The starting design is a 94-residue helical minibinder that rests its second and fourth helices against an Actinomycetes protein containing a pyridoxamine 5'-phosphate oxidase N-terminal domain.

Target sequence: MTTWQQFAAEAPELAEGVRARLAATEHHVLATLRKDGSPRVSGTEAAFHGLDLTIGSMPGAVKARDLQRDPRFALHANPGAPSSMADGDAKVSGRAVEVEGEGKEGYRDPGQPPGDFHLFRLLLDDAVLTSVENDRLVVRMWRPGEGVRRVERT

Starting binder: GAEEIRRELEEVVRRYDAGELSDDQALVAFLKLYAAAISEADDEATPPDERRRFLEVAERALRQAERAAKAYFSGLSEREWRAKLRDWITFEVF

Folding the sequences together gives this model.
């Protein structure tokens, strides 16, 4: 489980690809766990603040309650228009760690609801980038300390 | 339980009507209660009668959030402020 910064240091080209997919649109899909362990999906904005990948929400948000109870998450970049599947996609999973106190005020988005908010730094267990290169589907996978594994479909 | 959330909702309504909360403070408080009620209704362990009560409270909280949102976004058309509230619920509340 590592920070975004550590991921980028270990796999700079893969991290740039994942960053590009997350930057391509504003909203993404977050998976969290209900109290009984079943999956929940929700929409979320994700942001890069300095060297951190973060998500936020209003106080008491459903996804925030999930993450405070069980920090495991998966985040899938918005795949875009259905007709653009050749652009590929990115996803990461890991654990969300809540940031409290003065450390979160610099992360306030002008468009977010006023008042207090939850902010979570995303620590990564894995990252996957799927792309099309030379007309072949390429899957790149990373886990901390294991480098990047590349799989092609013929 | 649902009764506790309902009582808290009534207190927020009272404070908002009394001018003790600004439109944005009330909006955020109503959405927080909406999220709490939905979370409880979604819990697999919640008995059917209690789930129904949570959903009733959630509906009431949402109606109050709409009232506060209309006031908070007073320069916007109904379509526009409803779209903003939907975005907040989708990306900030859930």
């Amino acid at each position: 489980m590592t920070t975004w910064q550590q991921f980028a240091a270990e796999a700079p080209e893969l991290a740039e690809g994942v960053r590009a997919r997350l930057a391509a649109t504003e909203h993404h899909v977050l998976a969290t766990l209900r109290k009984d362990g079943s999956p929940r999906v929700s929409g979320t904005e994700a942001a890069f603040h300095g060297l951190d990948l973060t998500i936020g929400s209003m106080p008491g948000a459903v996804k925030a309650r999930d993450l405070q109870r069980d920090p495991r998450f998966a985040l899938h970049a918005n795949p875009g228009a259905p007709s653009s599947m050749a652009d590929g996609d990115a996803k990461v999973s890991g654990r969300a760690v809540e940031v409290e106190g003065e450390g979160k005020e610099g992360y306030r988005d002008p468009g977010q609801p006023p008042g207090d908010f939850h902010l979570f730094r995303l620590l990564l267990d894995d990252a996957v980038l799927t792309s099309v290169e030379n007309d072949r589907l390429v899957v790149r996978m990373w886990r901390p300390g294991e480098g990047v594994r590349r799989v092609e479909r013929t | 339980g649902a009764e506790e959330i309902r009582r808290e909702l009534e207190e927020v309504v009272r404070r908002y009507d009394a001018g003790e909360l600004s439109d944005d403070q009330a909006l955020v408080a109503f959405l927080k209660l909406y999220a709490a009620a939905i979370s409880e209704a979604d819990d697999e362990a919640t008995p059917p009668d209690e789930r129904r009560r949570f959903l009733e409270v959630a509906e009431r909280a949402l109606r109050q959030a709409e009232r506060a949102a209309k006031a908070y976004f007073s320069g916007l058309s109904e379509r526009e402020w409803r779209a903003k509230l939907r975005d907040w619920i989708t990306f900030e509340v859930f």

Helix 2 runs from target P114 and M58 to a basic patch around target R34, K35 and R40. Helix 4 sets W88 against target P113 and P114, and the binder's last residues make backbone hydrogen bonds to target M58, V62 and K63. No binding was measured; all structures and effects here are predictions.

The first variant combines F91V and E92W. Binder F91 lies against target H27, G43 and T44, while E92 touches target M58 and P113, close to the like-charged E45. The predicted outcome for binding is no real change. V91 keeps the ring's partners, and W92 hydrogen-bonds to target E45 and reaches G56, S57 and Q112. The replacements may be neutral or may cancel, and the start remains the working design.

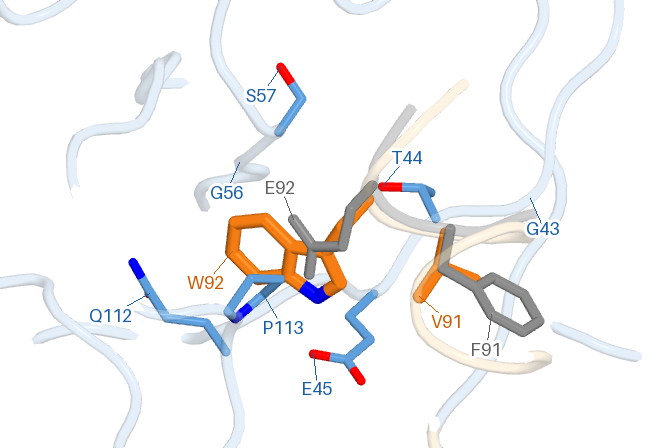
F91V and E92W near target T44, E45 and P113, with old side chains gray, new ones orange and target residues blue. Each close-up shows one of several predicted models, with close polar atoms joined by dashes; the text goes by what most predictions agree on, which may be fewer bonds.

Next, E92W comes with W88Y, at the tryptophan resting on target P113 and P114. Introduced together, they are neutral for modelled binding. Y88 still covers both prolines and adds target Q112, and W92 sits much as before. A smaller aromatic seems able to serve this surface, but the pair is not kept.

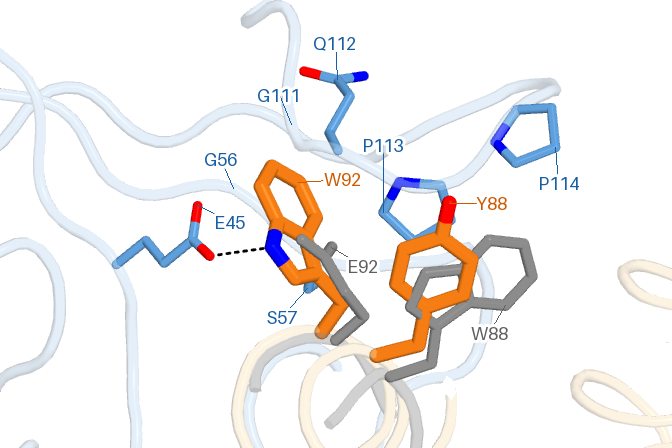
W88Y and E92W beside target E45, Q112, P113 and P114.

Consider E92W with E44R, which replaces a binder loop glutamate lying against target D36, another acid. Relative to the working design, predicted affinity is raised, and both are carried forward. W92 again bonds to target E45, while R44 leaves target D36 but comes near the positive R34. Removing two acid-to-acid approaches plausibly helps, though neither replacement is tested alone.

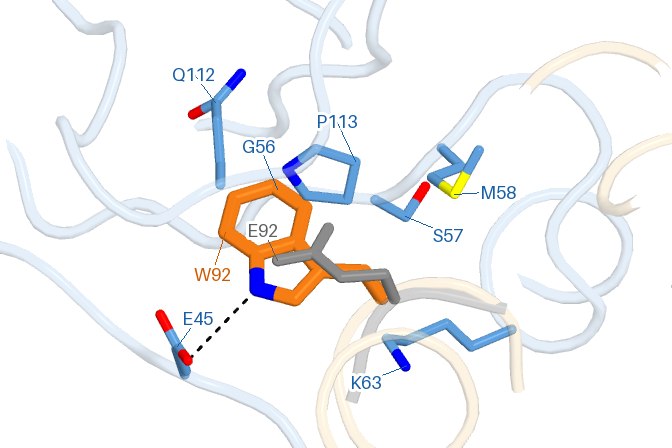
E92W among target E45, G56, S57, Q112 and P113.

S39Y enlarges a helix 2 serine that only grazes target R65. The binder is predicted to hold the target far more tightly, so Y39 joins the working design. It lies against target K35, V62 and R65 and hydrogen-bonds to R69. The ring probably covers the valine and the aliphatic stems of the basic residues, while the hydroxyl reaches a partner too distant for serine.

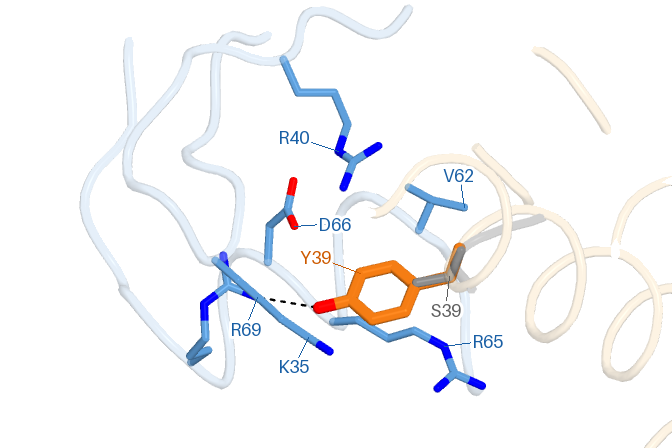
S39Y with target K35, V62, R65 and R69.

Y39M exchanges that tyrosine, and F94Q alters the binder's last residue, which holds target K63 through its backbone. The takeaway is that computed binding deteriorates. M39 retains target V62 and R65 but loses K35 and the bond to R69, while Q94 keeps the backbone link. Binder V28 also slips off target P114. The missing tyrosine contacts are a plausible cause, though Q94 may contribute.

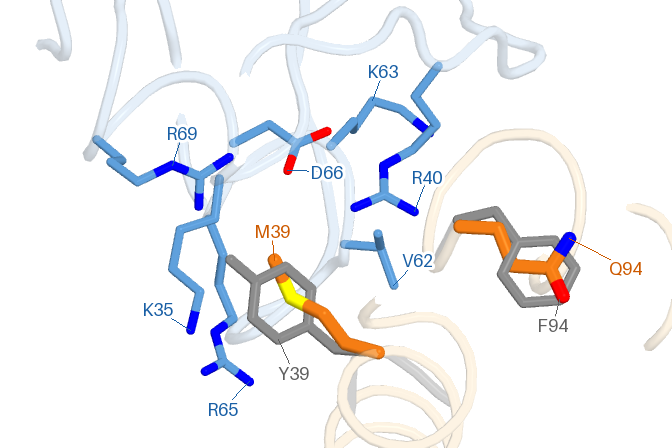
Y39M and F94Q near target V62, K63, R65 and R69.

W92Y changes the ring that bonds to target E45 and spans G56, S57, Q112 and P113. Predicted affinity is maintained, and W92 stays. Tyrosine gives up target G56 and S57, but touches G111 and hydrogen-bonds to both E45 and D109. Either aromatic appears to suit, perhaps because each offers a hydrogen-bond donor to this acidic spot.

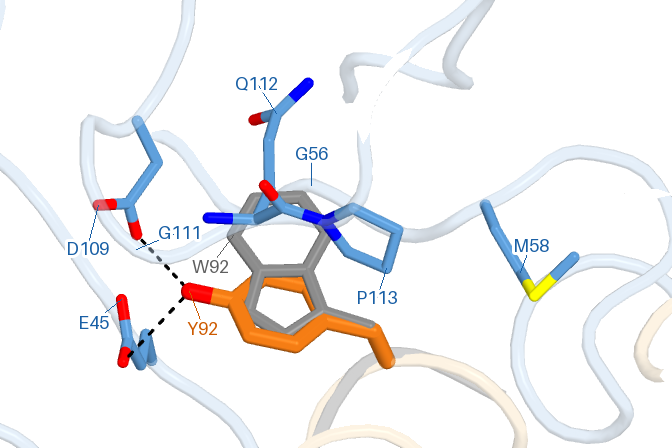
W92Y with target E45, D109, G111 and P113.

Two replacements are made together, V28L and V93Y. Both valines touch target M58; V28 also meets target P114, and V93 has a backbone bond to target V62. The modelled outcome for binding is an improvement, and both are kept. L28 touches only the proline, and Y93 keeps the valine's partners. Binder K32 gains target P59, while binder L31 leaves target M58 and W92 loses its bond to target E45. Larger side chains may fill the space better, but the contacts do not clearly explain the gain.

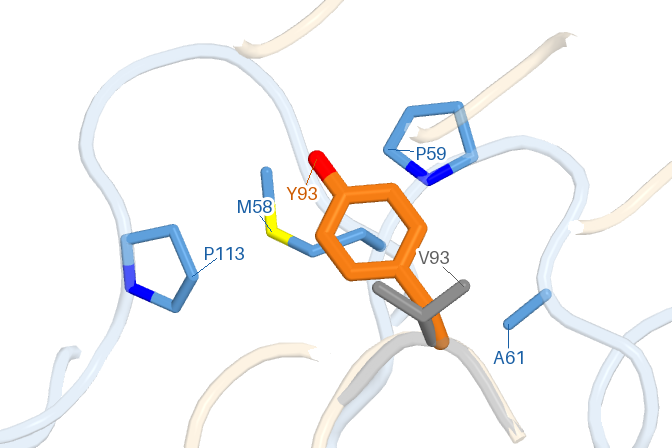
V93Y beside target M58, P59, A61 and P113.

F91D puts an acid in place of the ring lying on target H27, G43 and T44. In this binder, it is a predicted setback for binding. D91 hydrogen-bonds to target H27 and the T44 backbone, but loses G43 and sits near E45. The new bonds probably cannot repay the charge repulsion and the cost of stripping water from a carboxylate.

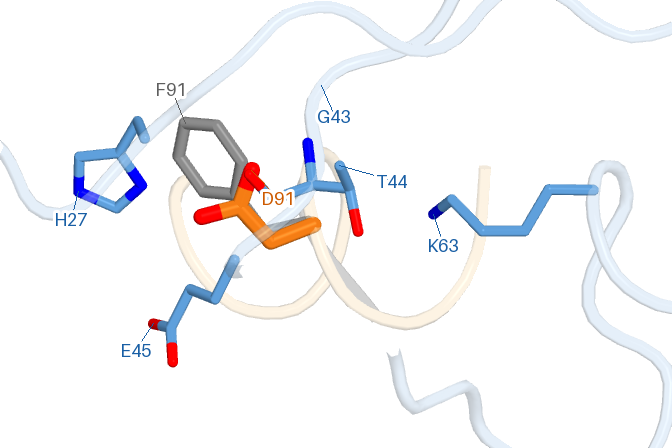
F91D with target H27, G43, T44 and E45.

Take D24L, at a helix 2 aspartate that just brushes target P114. Against the working design, computed affinity is neither raised nor lowered. Leucine settles onto the proline, but that contact may be too peripheral to matter, and D24 stays.

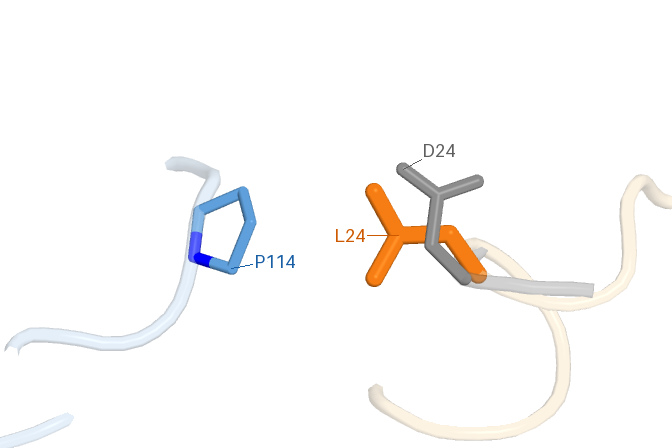
D24L next to target P114.

F91Y adds a hydroxyl to the ring facing target H27, G43 and T44. It is expected to leave the binder holding about as tightly. Y91 keeps the same partners, and binder W92 regains its bond to target E45. The hydroxyl finds no partner itself, suggesting that the ring does the work. F91 is retained.

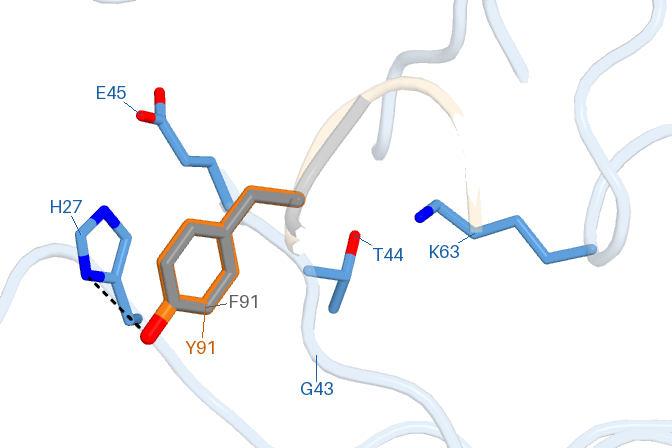
F91Y against target H27, G43 and T44.

F91Y now comes with E40Q, at a binder glutamate in marginal contact with target K35. The upshot is that predicted binding holds steady, and neither is adopted. Q40 makes no lasting target contact and Y91 behaves as before, so the charge at binder position 40 seems dispensable.

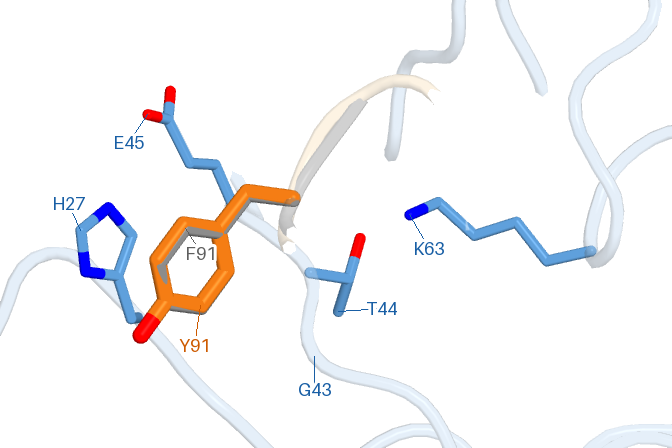
F91Y, in the variant with E40Q, near target H27, T44 and E45.

K32D reverses the charge of a lysine resting on target P59, and F94E adds an acid at the residue bonded to target K63. Following these replacements, modelled affinity decreases. D32 loses the proline and only skims target G60, while E94 preserves the backbone bond. Lost packing or the burden of extra carboxylates could be responsible; the pair does not separate them.

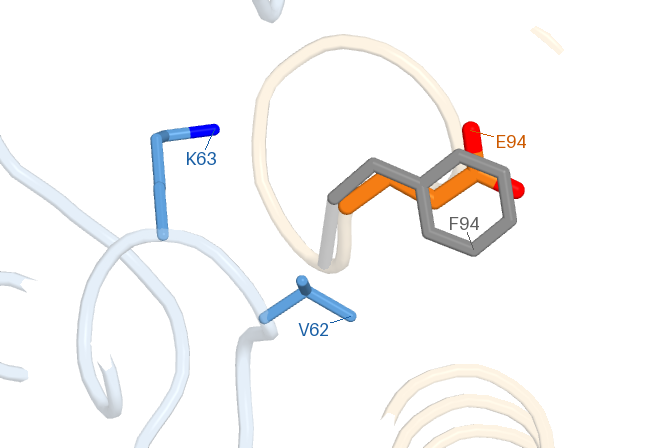
F94E beside target V62 and K63.

Another variant joins Y39D, at the tyrosine spanning target K35, V62, R65 and R69, to F94L, beside target K63. The predicted result for binding is essentially no change, so the working design stands. D39 forms salt bridges with target R40 and R65 and still touches V62, and L94 keeps the backbone bond. Charge pairing in this basic patch may make up for the lost ring.

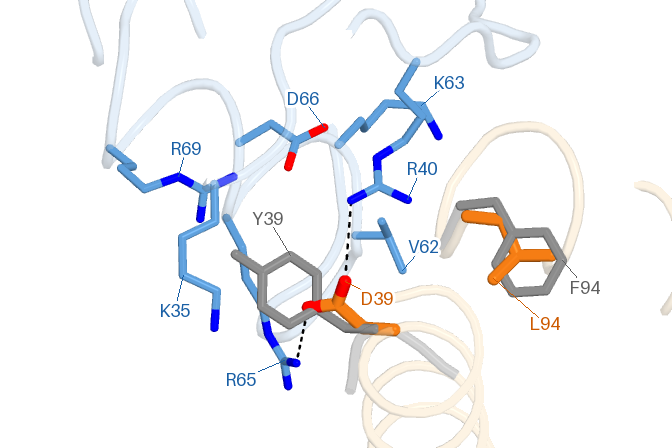
Y39D and F94L with target R40, V62, K63 and R65.

A35E enlarges an alanine lightly touching target G60, A61 and V62, while F91L replaces the ring on target H27, G43 and T44. Together they are a large setback for computed binding. L91 keeps those partners and adds target E45; E35 presses on target A61 and bonds to the V62 backbone. Binder K32 loses target P59, and Y39 loses target K35. Glutamate may crowd helix 2 against the target loop, although leucine could share the blame.

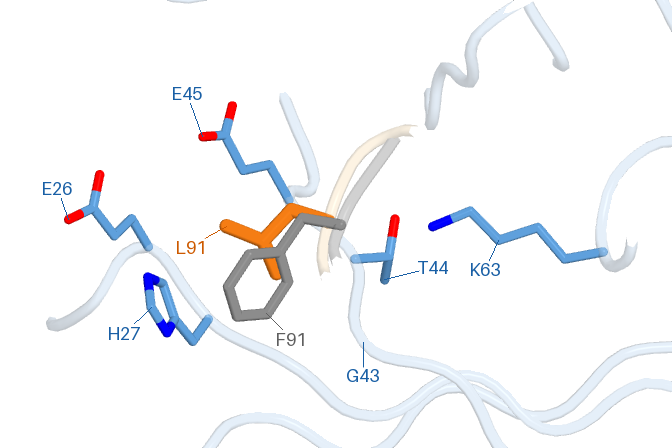
F91L among target H27, G43, T44 and E45.

Consider A35N with Y39Q, changing that same alanine and the tyrosine bonded to target R69. Relative to the working design, predicted affinity is sharply lowered. Both amides hydrogen-bond to the target G60 backbone, and Q39 also bonds to target R65 and touches V62. However, the tyrosine's contacts with target K35 and R69 go, as does the salt bridge from binder D43 to target K35. Crowding at binder position 35 is again plausible, but cannot be separated from losing the ring.

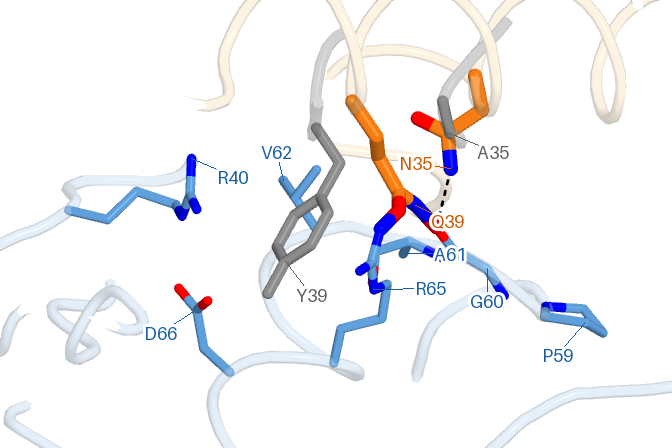
A35N and Y39Q near target G60, V62 and R65.

The best design overall carries V28L, S39Y, E44R, E92W and V93Y. It is predicted to bind far better than the start, with a confidently modelled interface.

Final binder: GAEEIRRELEEVVRRYDAGELSDDQALLAFLKLYAAAIYEADDRATPPDERRRFLEVAERALRQAERAAKAYFSGLSEREWRAKLRDWITFWYF

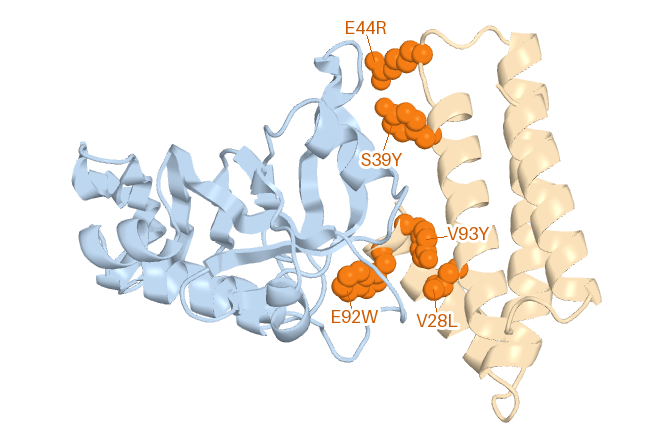
The final complex, with the target pale blue, the binder pale orange and side chains that differ from the start as orange spheres.

The predictions favor a binder anchored in two places. On helix 2, tyrosine at 39 gives the clearest gain, against target K35, V62, R65 and R69, although aspartate holds level when paired with F94L. Nearby, binder D42 and D43 supply salt bridges to the basic patch. On helix 4, the favored side chains are aromatic: tryptophan at 88 on the target prolines, phenylalanine or tyrosine at 91, and tryptophan or tyrosine at 92 beside target E45. Tyrosine at 93 is favored together with leucine at 28, and the terminal backbone bonds to target M58, V62 and K63 persist throughout.

The predictions argue against aspartate at binder position 91. Less certainly, since the evidence comes from pairs, they disfavor larger polar residues at 35, acids at both 32 and 94, and methionine at 39 with glutamine at 94. Extra hydrogen bonds do not by themselves improve modelled binding to this target.